# Editing a nanobody against bacterial purine nucleoside phosphorylase

Target, bacterial purine nucleoside phosphorylase: MTSLIFPNWPQPTTVKTCSSTRLGGISLPPYDSLNLGKHVGDNPDVVDQNRQILAEVAELPQQPVWLEQVHGTRVVRLNGQPVENNKADAVYTNIPGQVCAVMTADCLPVLFCSSDGDEIAAAHAGWRGLCAGVLENTIRQFKAKPDQIQAWLGPAISAKEFEVGSEVMDAFVAQNSDLSKAFVHFGEKYLADIYLLAKLKLQSIGVKAIFGGTECTVNNKEKFFSYRRDGITGRMATLIWLI

Starting nanobody (numbered sequentially, not by an antibody scheme): QVQLVESGGGLVQAGDSLRLSCAASGRTYSIYTTAWFRQAPGKEREFVAAINRRGDITYYADSVRGRFTISKDNAKNTVNLRMNSLKSEDTAIYYCAANGKDSEDGGLEAEYFDYWGQGTQVTVSS

None of these binders was made or tested; the structures and the effects on binding are all predictions.

## Design 1: I57W and D105Y

Per the model, I57W with D105Y probably lowered affinity by a large margin. In the starting binder, I57 in CDR2 lay against target P30, D230 and I232. D105 in CDR3 rested on target H71, and its backbone hydrogen-bonded to target R235.

The edited binder could not be placed on the target with confidence, so there were no new contacts to interpret. Either aromatic ring may have been too bulky for its site, but the two effects could not be separated. The starting sequence remained the current lead.

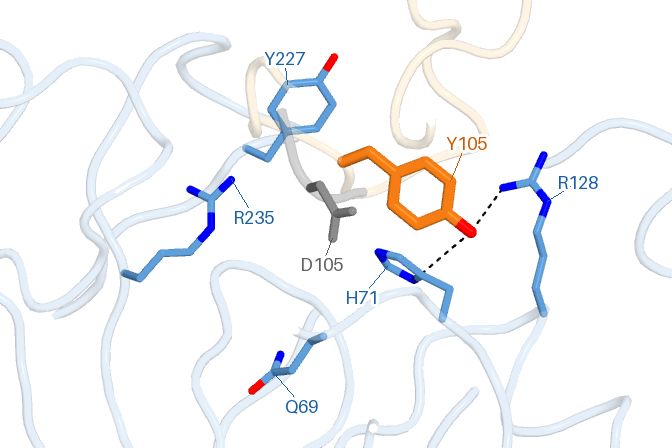
D105Y near target Q69, H71, R128, Y227 and R235, with the old side chain in gray, the new one in orange and target residues in blue. Each close-up shows one of several predicted models, with close polar atoms joined by dashes; the description keeps to bonds found in a majority of the models.

## Design 2: N52S

The predicted effect of N52S on binding was negative. N52 in CDR2 had formed a hydrogen bond to the backbone of target D230, whereas serine only grazed target D230 and I232. Elsewhere, target R228 gained a hydrogen bond with binder Y32 and lost one with the backbone of binder K101.

Serine can hydrogen-bond too, but it is shorter than asparagine and probably could not reach the same partner. The edit was dropped.

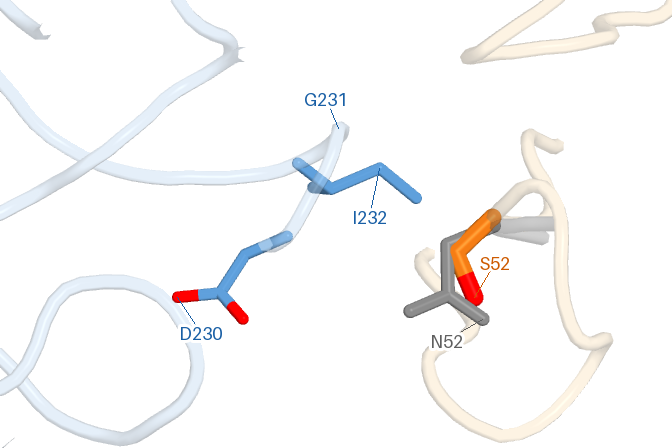
N52S beside target D230, G231 and I232.

## Design 3: I57L and D102H

The I57L and D102H mutant was classed by the prediction as affinity-reducing. L57 still met target P30 and D230 but missed I232. In CDR3, D102 had made a salt bridge with target R228 and a backbone hydrogen bond to target R128, while sitting near the like-charged target E167. Histidine gave up the salt bridge, lay against target W127 and R128, and hydrogen-bonded to R128.

Other contacts shifted both ways: binder N52 reached target I232, for example, while binder Y59 left target P30. The lost salt bridge and the altered fit at position 57 were both plausible costs. Neither edit was kept.

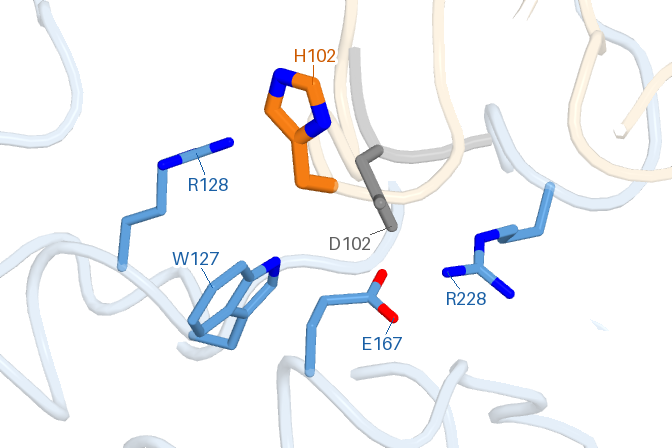
D102H among target W127, R128, E167 and R228.

## Design 4: K101P

The binder was modified through K101P, and its predicted affinity held about steady. This CDR3 lysine had formed a salt bridge with target E163, leaned on target R228 and hydrogen-bonded to it through the binder's backbone. Proline made only glancing contact with target Y227 and R228.

The lysine had also been close to the positive charges of target K189 and R228, so attraction and repulsion may have roughly cancelled. A well-connected residue can contribute little overall. The current lead kept K101.

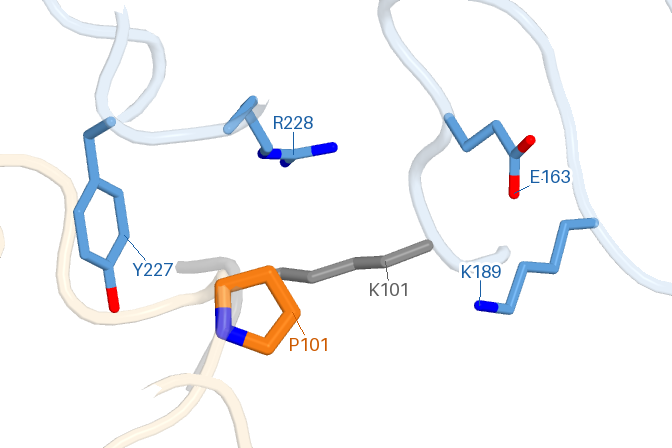
K101P with target E163, K189, Y227 and R228.

## Design 5: G100R and E109D

Following G100R and E109D, both in CDR3, the modelled complex showed essentially unchanged binding. The backbone of G100 had hydrogen-bonded to target Y227, which arginine merely brushed. Position 109 hardly engaged target H39 with either acidic side chain.

Binder Y32 gained a hydrogen bond to the backbone of target R228, and binder D102 lost its backbone bond to target R128. These changes may have balanced out, with neither new side chain finding a real partner. The edits were not carried forward.

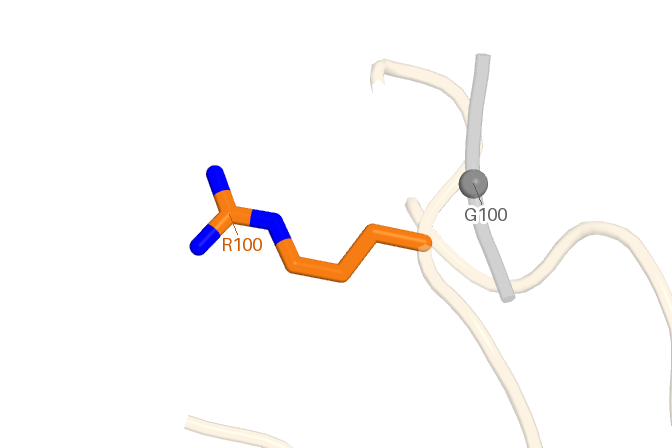
G100R, with no target residue close enough to be drawn.

## Design 6: D105E and Y112H

D105E with Y112H was expected to improve binding. D105 had rested on target H71. Glutamate instead settled against target T104, A105 and C107, and hydrogen-bonded to target H124 and the backbone of target A105, D106 and C107. Its own backbone kept the bond to target R235, and the backbone of binder G106 now bonded there too. Later in CDR3, H112 lay against target H39 just as tyrosine had.

Glutamate's extra methylene probably let the same charge reach a run of backbone NH groups, which are good partners for a carboxylate. That made D105E the more obvious explanation, although neither edit was tried alone. This design became the current lead, carrying both.

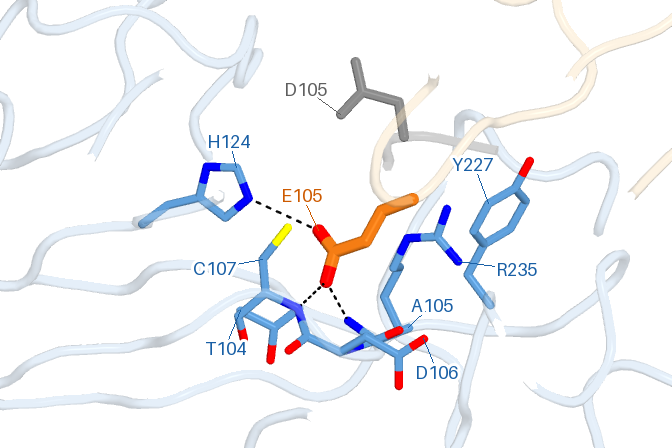
D105E among target T104, A105, D106, C107, H124 and R235.

## Design 7: I57L and Y59E

Per the model, I57L with Y59E probably left affinity near that of the current lead. Leucine again missed target I232, as binder T33 and A50 now did too. Y59 in CDR2 had covered target P30, Y31 and G41 and hydrogen-bonded to the G41 backbone. Glutamate stayed against target Y31 and G41, with a hydrogen bond to Y31 instead.

That new bond may have offset some lost packing, but the contacts did not clearly explain the even result. Neither edit was adopted.

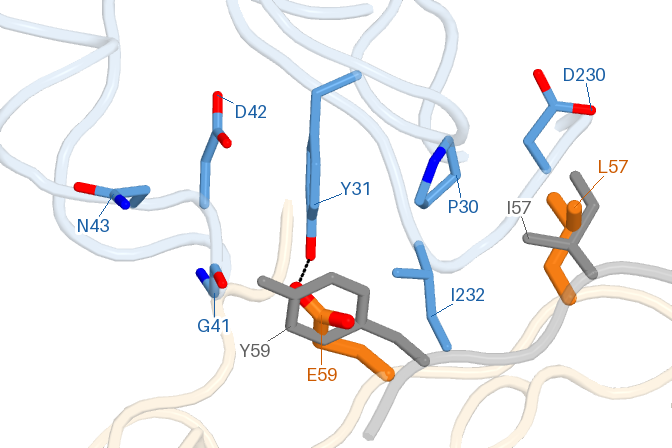
Y59E and I57L near target P30, Y31, G41, D230 and I232.

## Design 8: D102P and E104F

The computed effect of D102P and E104F on binding was strongly negative. In the current lead, E104 in CDR3 nestled among target H71, G126, W127 and R128, with a hydrogen bond to the W127 backbone and a salt bridge to R128. Phenylalanine retained only packing against H71. Proline lost the backbone hydrogen bond from position 102 to target R128 and scarcely reached target R228.

Together, the edits removed these positions' polar hold around target R128, a likely reason for the drop. A phenyl ring cannot replace a carboxylate's bonds, and proline may also have constrained the loop. Both were discarded.

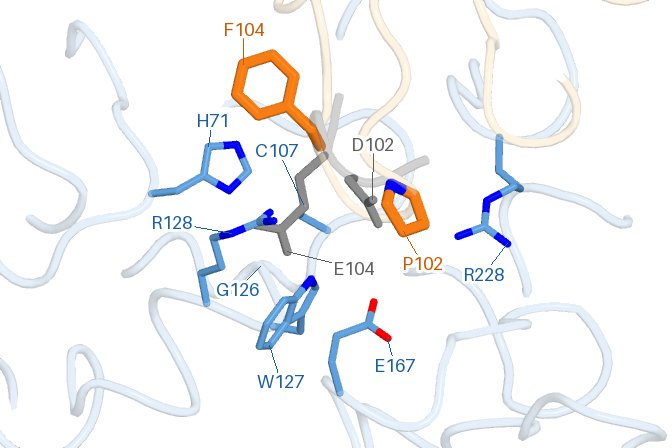
E104F and D102P with target H71, G126, W127, R128 and R228.

## Design 9: I57F and L108Y

For I57F with L108Y, the predicted classification was strongly affinity-reducing. F57 kept target P30 and I232 and exchanged target D230 for Y31. In CDR3, Y108 did what leucine had done, pairing backbone to backbone with target H39 and lying against target V40 and G41.

More changed away from the edits. Binder T33 in CDR1 lost its hydrogen bond to the backbone of target G231 and its contact with target I232, while binder R27 came near the like-charged target K189. The larger rings may have nudged the nanobody out of position. The current lead stood.

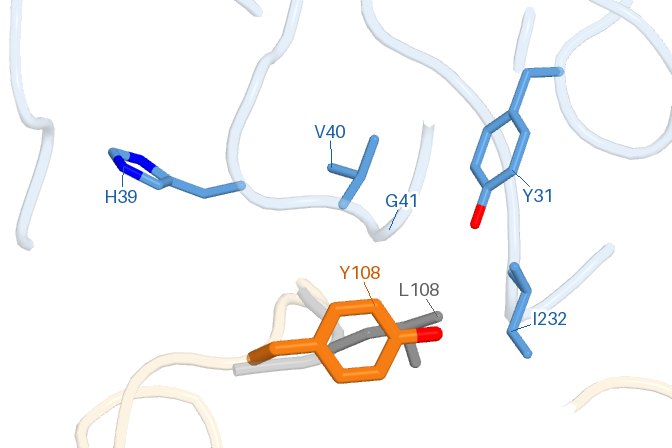
L108Y near target Y31, H39, V40, G41 and I232.

## Design 10: I57G and E104W

I57G and E104W modified the binder, and its predicted affinity fell sharply. No reliable bound arrangement emerged, so only the old contacts offered clues.

Glycine removed the side chain that had met target P30, D230 and I232. Tryptophan put a large, uncharged ring where E104 had bonded to target W127 and R128. Weakening two separate patches at once could account for the result, though each edit's share was unknown. Neither was retained.

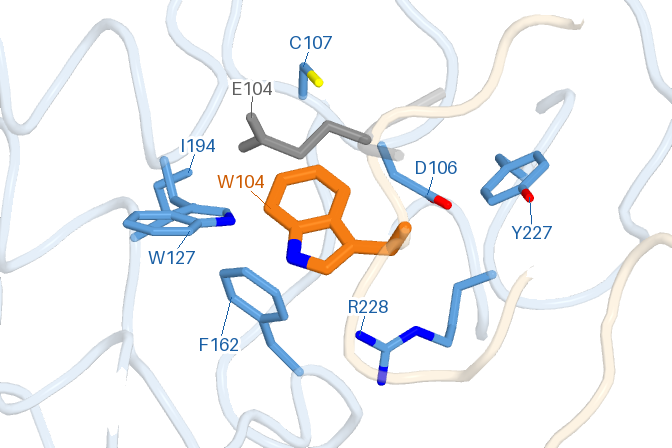
E104W with target D106, C107, W127, F162, I194, Y227 and R228.

## Design 11: I57L

Following I57L alone, the modelled complex showed impaired binding. As before, leucine kept target P30 and D230 but lost I232, which binder N52 now touched.

Leucine and isoleucine are equal in size but branch at different carbons, so this site appeared sensitive to shape. The same cost could have contributed in Design 3, and Y59E may have compensated for it in Design 7. The current lead kept I57.

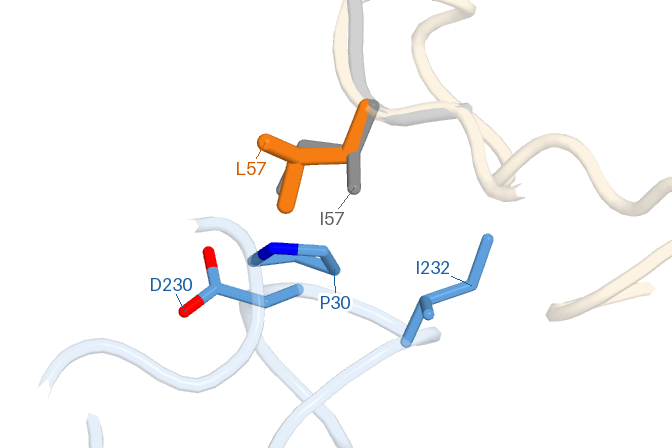
I57L beside target P30, D230 and I232.

## Design 12: L108Y

L108Y on its own was expected to weaken binding greatly. Tyrosine stayed against target V40 and hydrogen-bonded to its backbone, but lost leucine's backbone pairing with target H39 and its contact with target G41. Binder D102 picked up contacts with target W127, G165 and V168, while binder T33 and A50 came away from target I232 and T33 lost its bond to target G231.

The T33 losses echoed Design 9, suggesting that tyrosine at 108 shifted the binder whether or not its local contacts survived. This edit alone was enough for a large predicted penalty, and it was dropped.

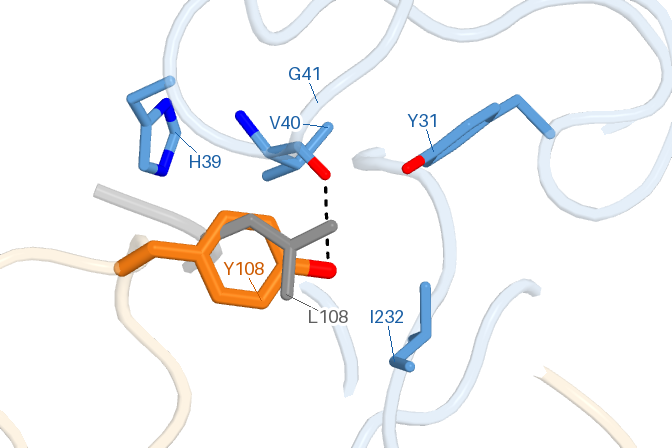
L108Y alongside target Y31, H39, V40, G41 and I232.

## Design 13: Y32I

Per the model, Y32I probably boosted affinity for the target. In the current lead, this CDR1 tyrosine had leaned only on target R228. Isoleucine lay against both target Y227 and R228, recovering a Y227 contact seen in the starting complex.

A compact, branched hydrophobe may have fitted better against the aromatic ring and the arginine's aliphatic stem. The gain came even though binder K101 now sat near the like charge of target R228. Y32I joined D105E and Y112H in the current lead.

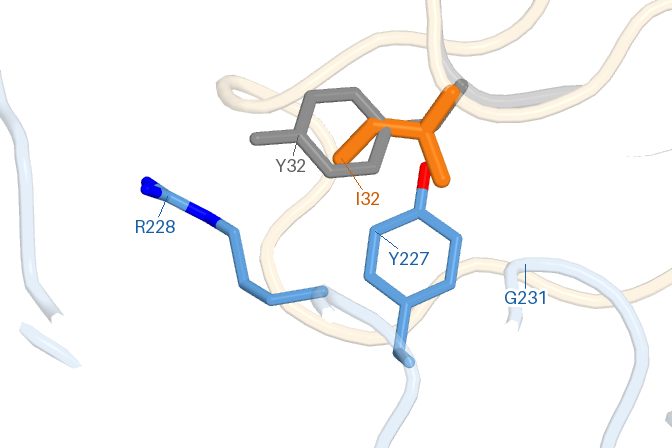
Y32I next to target Y227, R228 and G231.

## Design 14: G100T

The effect of G100T on binding was predicted to be negative. Glycine's backbone hydrogen bond to target Y227 disappeared, and threonine found no lasting contact. Binder E105 also lost its backbone bond to target R235, although binder K101 moved clear of the charge on target R228.

The Y227 bond was unlikely to be the whole story, since Design 5 lost it with little net effect. Threonine branches next to the backbone, unlike arginine, and may have distorted CDR3 as far along as E105. G100 stayed.

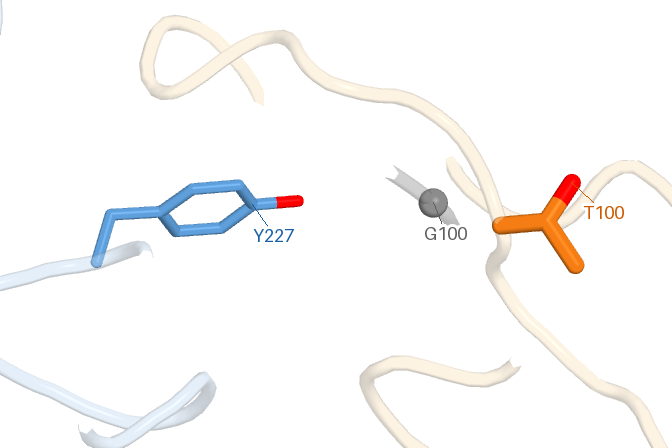
G100T near target Y227.

## Design 15: K101R and E104R

The K101R and E104R mutant was computed to be affinity-reducing. R101 behaved much like lysine, keeping the salt bridge with target E163 and the contact with target R228. R104 touched only target H71, losing glutamate's hold on target G126, W127 and R128. Neighbouring binder E105 gained a hydrogen bond to target H71 but lost its packing against target T104 and its bond to the target A105 backbone.

Reversing the charge beside target R128 seemed the likelier cause, though K101R could not be ruled out. Both edits were left behind.

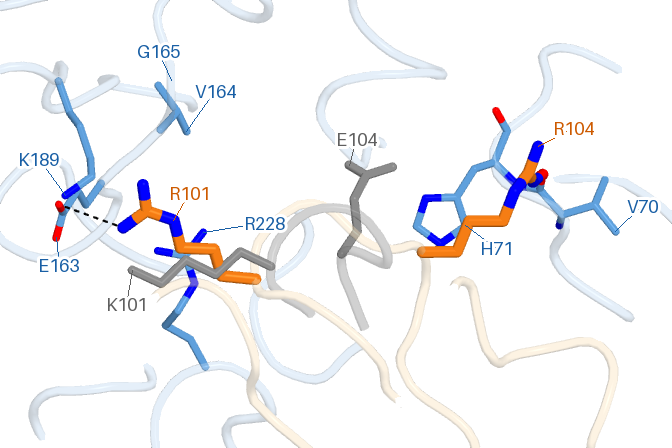
E104R and K101R with target H71, E163, K189 and R228.

## Design 16: I51Y and N99K

With I51Y and N99K introduced, the binder's predicted affinity fell. Position 51 in CDR2 only skimmed target I232 before and after. N99 in CDR3 had hydrogen-bonded to target Y227, whereas lysine simply rested against it. Binder K101 regained its backbone bond to target R228.

Losing the asparagine's bond and adding positive charge near an arginine-rich target loop may have hurt. Y51 could also have disturbed the nanobody's own packing. Neither edit was kept.

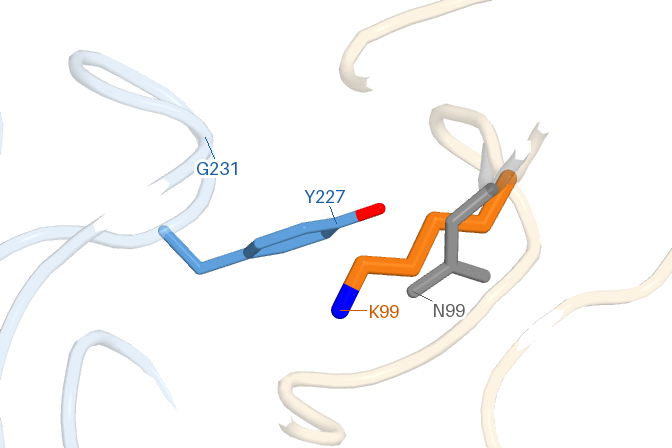
N99K beside target Y227 and G231.

## The final design and what this target wants

The best overall was Design 13, carrying Y32I, D105E and Y112H. It was predicted to bind far better than the start, with a confidently modelled interface.

Final sequence: QVQLVESGGGLVQAGDSLRLSCAASGRTYSIITTAWFRQAPGKEREFVAAINRRGDITYYADSVRGRFTISKDNAKNTVNLRMNSLKSEDTAIYYCAANGKDSEEGGLEAEHFDYWGQGTQVTVSS

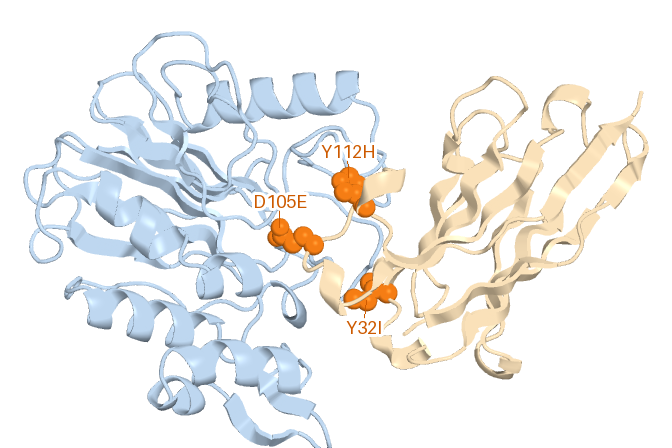
The whole final complex, with the target in pale blue, the binder in pale orange and the side chains changed by Y32I, D105E and Y112H as orange spheres.

The predictions favored two adjacent glutamates in CDR3: E104 facing target W127 and R128, and E105 long enough to reach target H124 and the backbone from A105 to C107. They also favored aliphatic side chains of particular shapes, with I32 against target Y227 and R228, I57 against target P30 and I232, and L108 against target V40 and G41. Binder T33, N52 and N99 supplied hydrogen bonds along the target loop from Y227 to G231. Position 101 was more forgiving, and both tyrosine and histidine at 112 met target H39.

The predictions argued against shortening N52 to serine, swapping I57 for leucine, or placing threonine at 100 or tyrosine at 108. Aromatic or positive residues at 104 also looked best avoided, as did aromatics at 57 and 105, though these were tried only alongside other edits.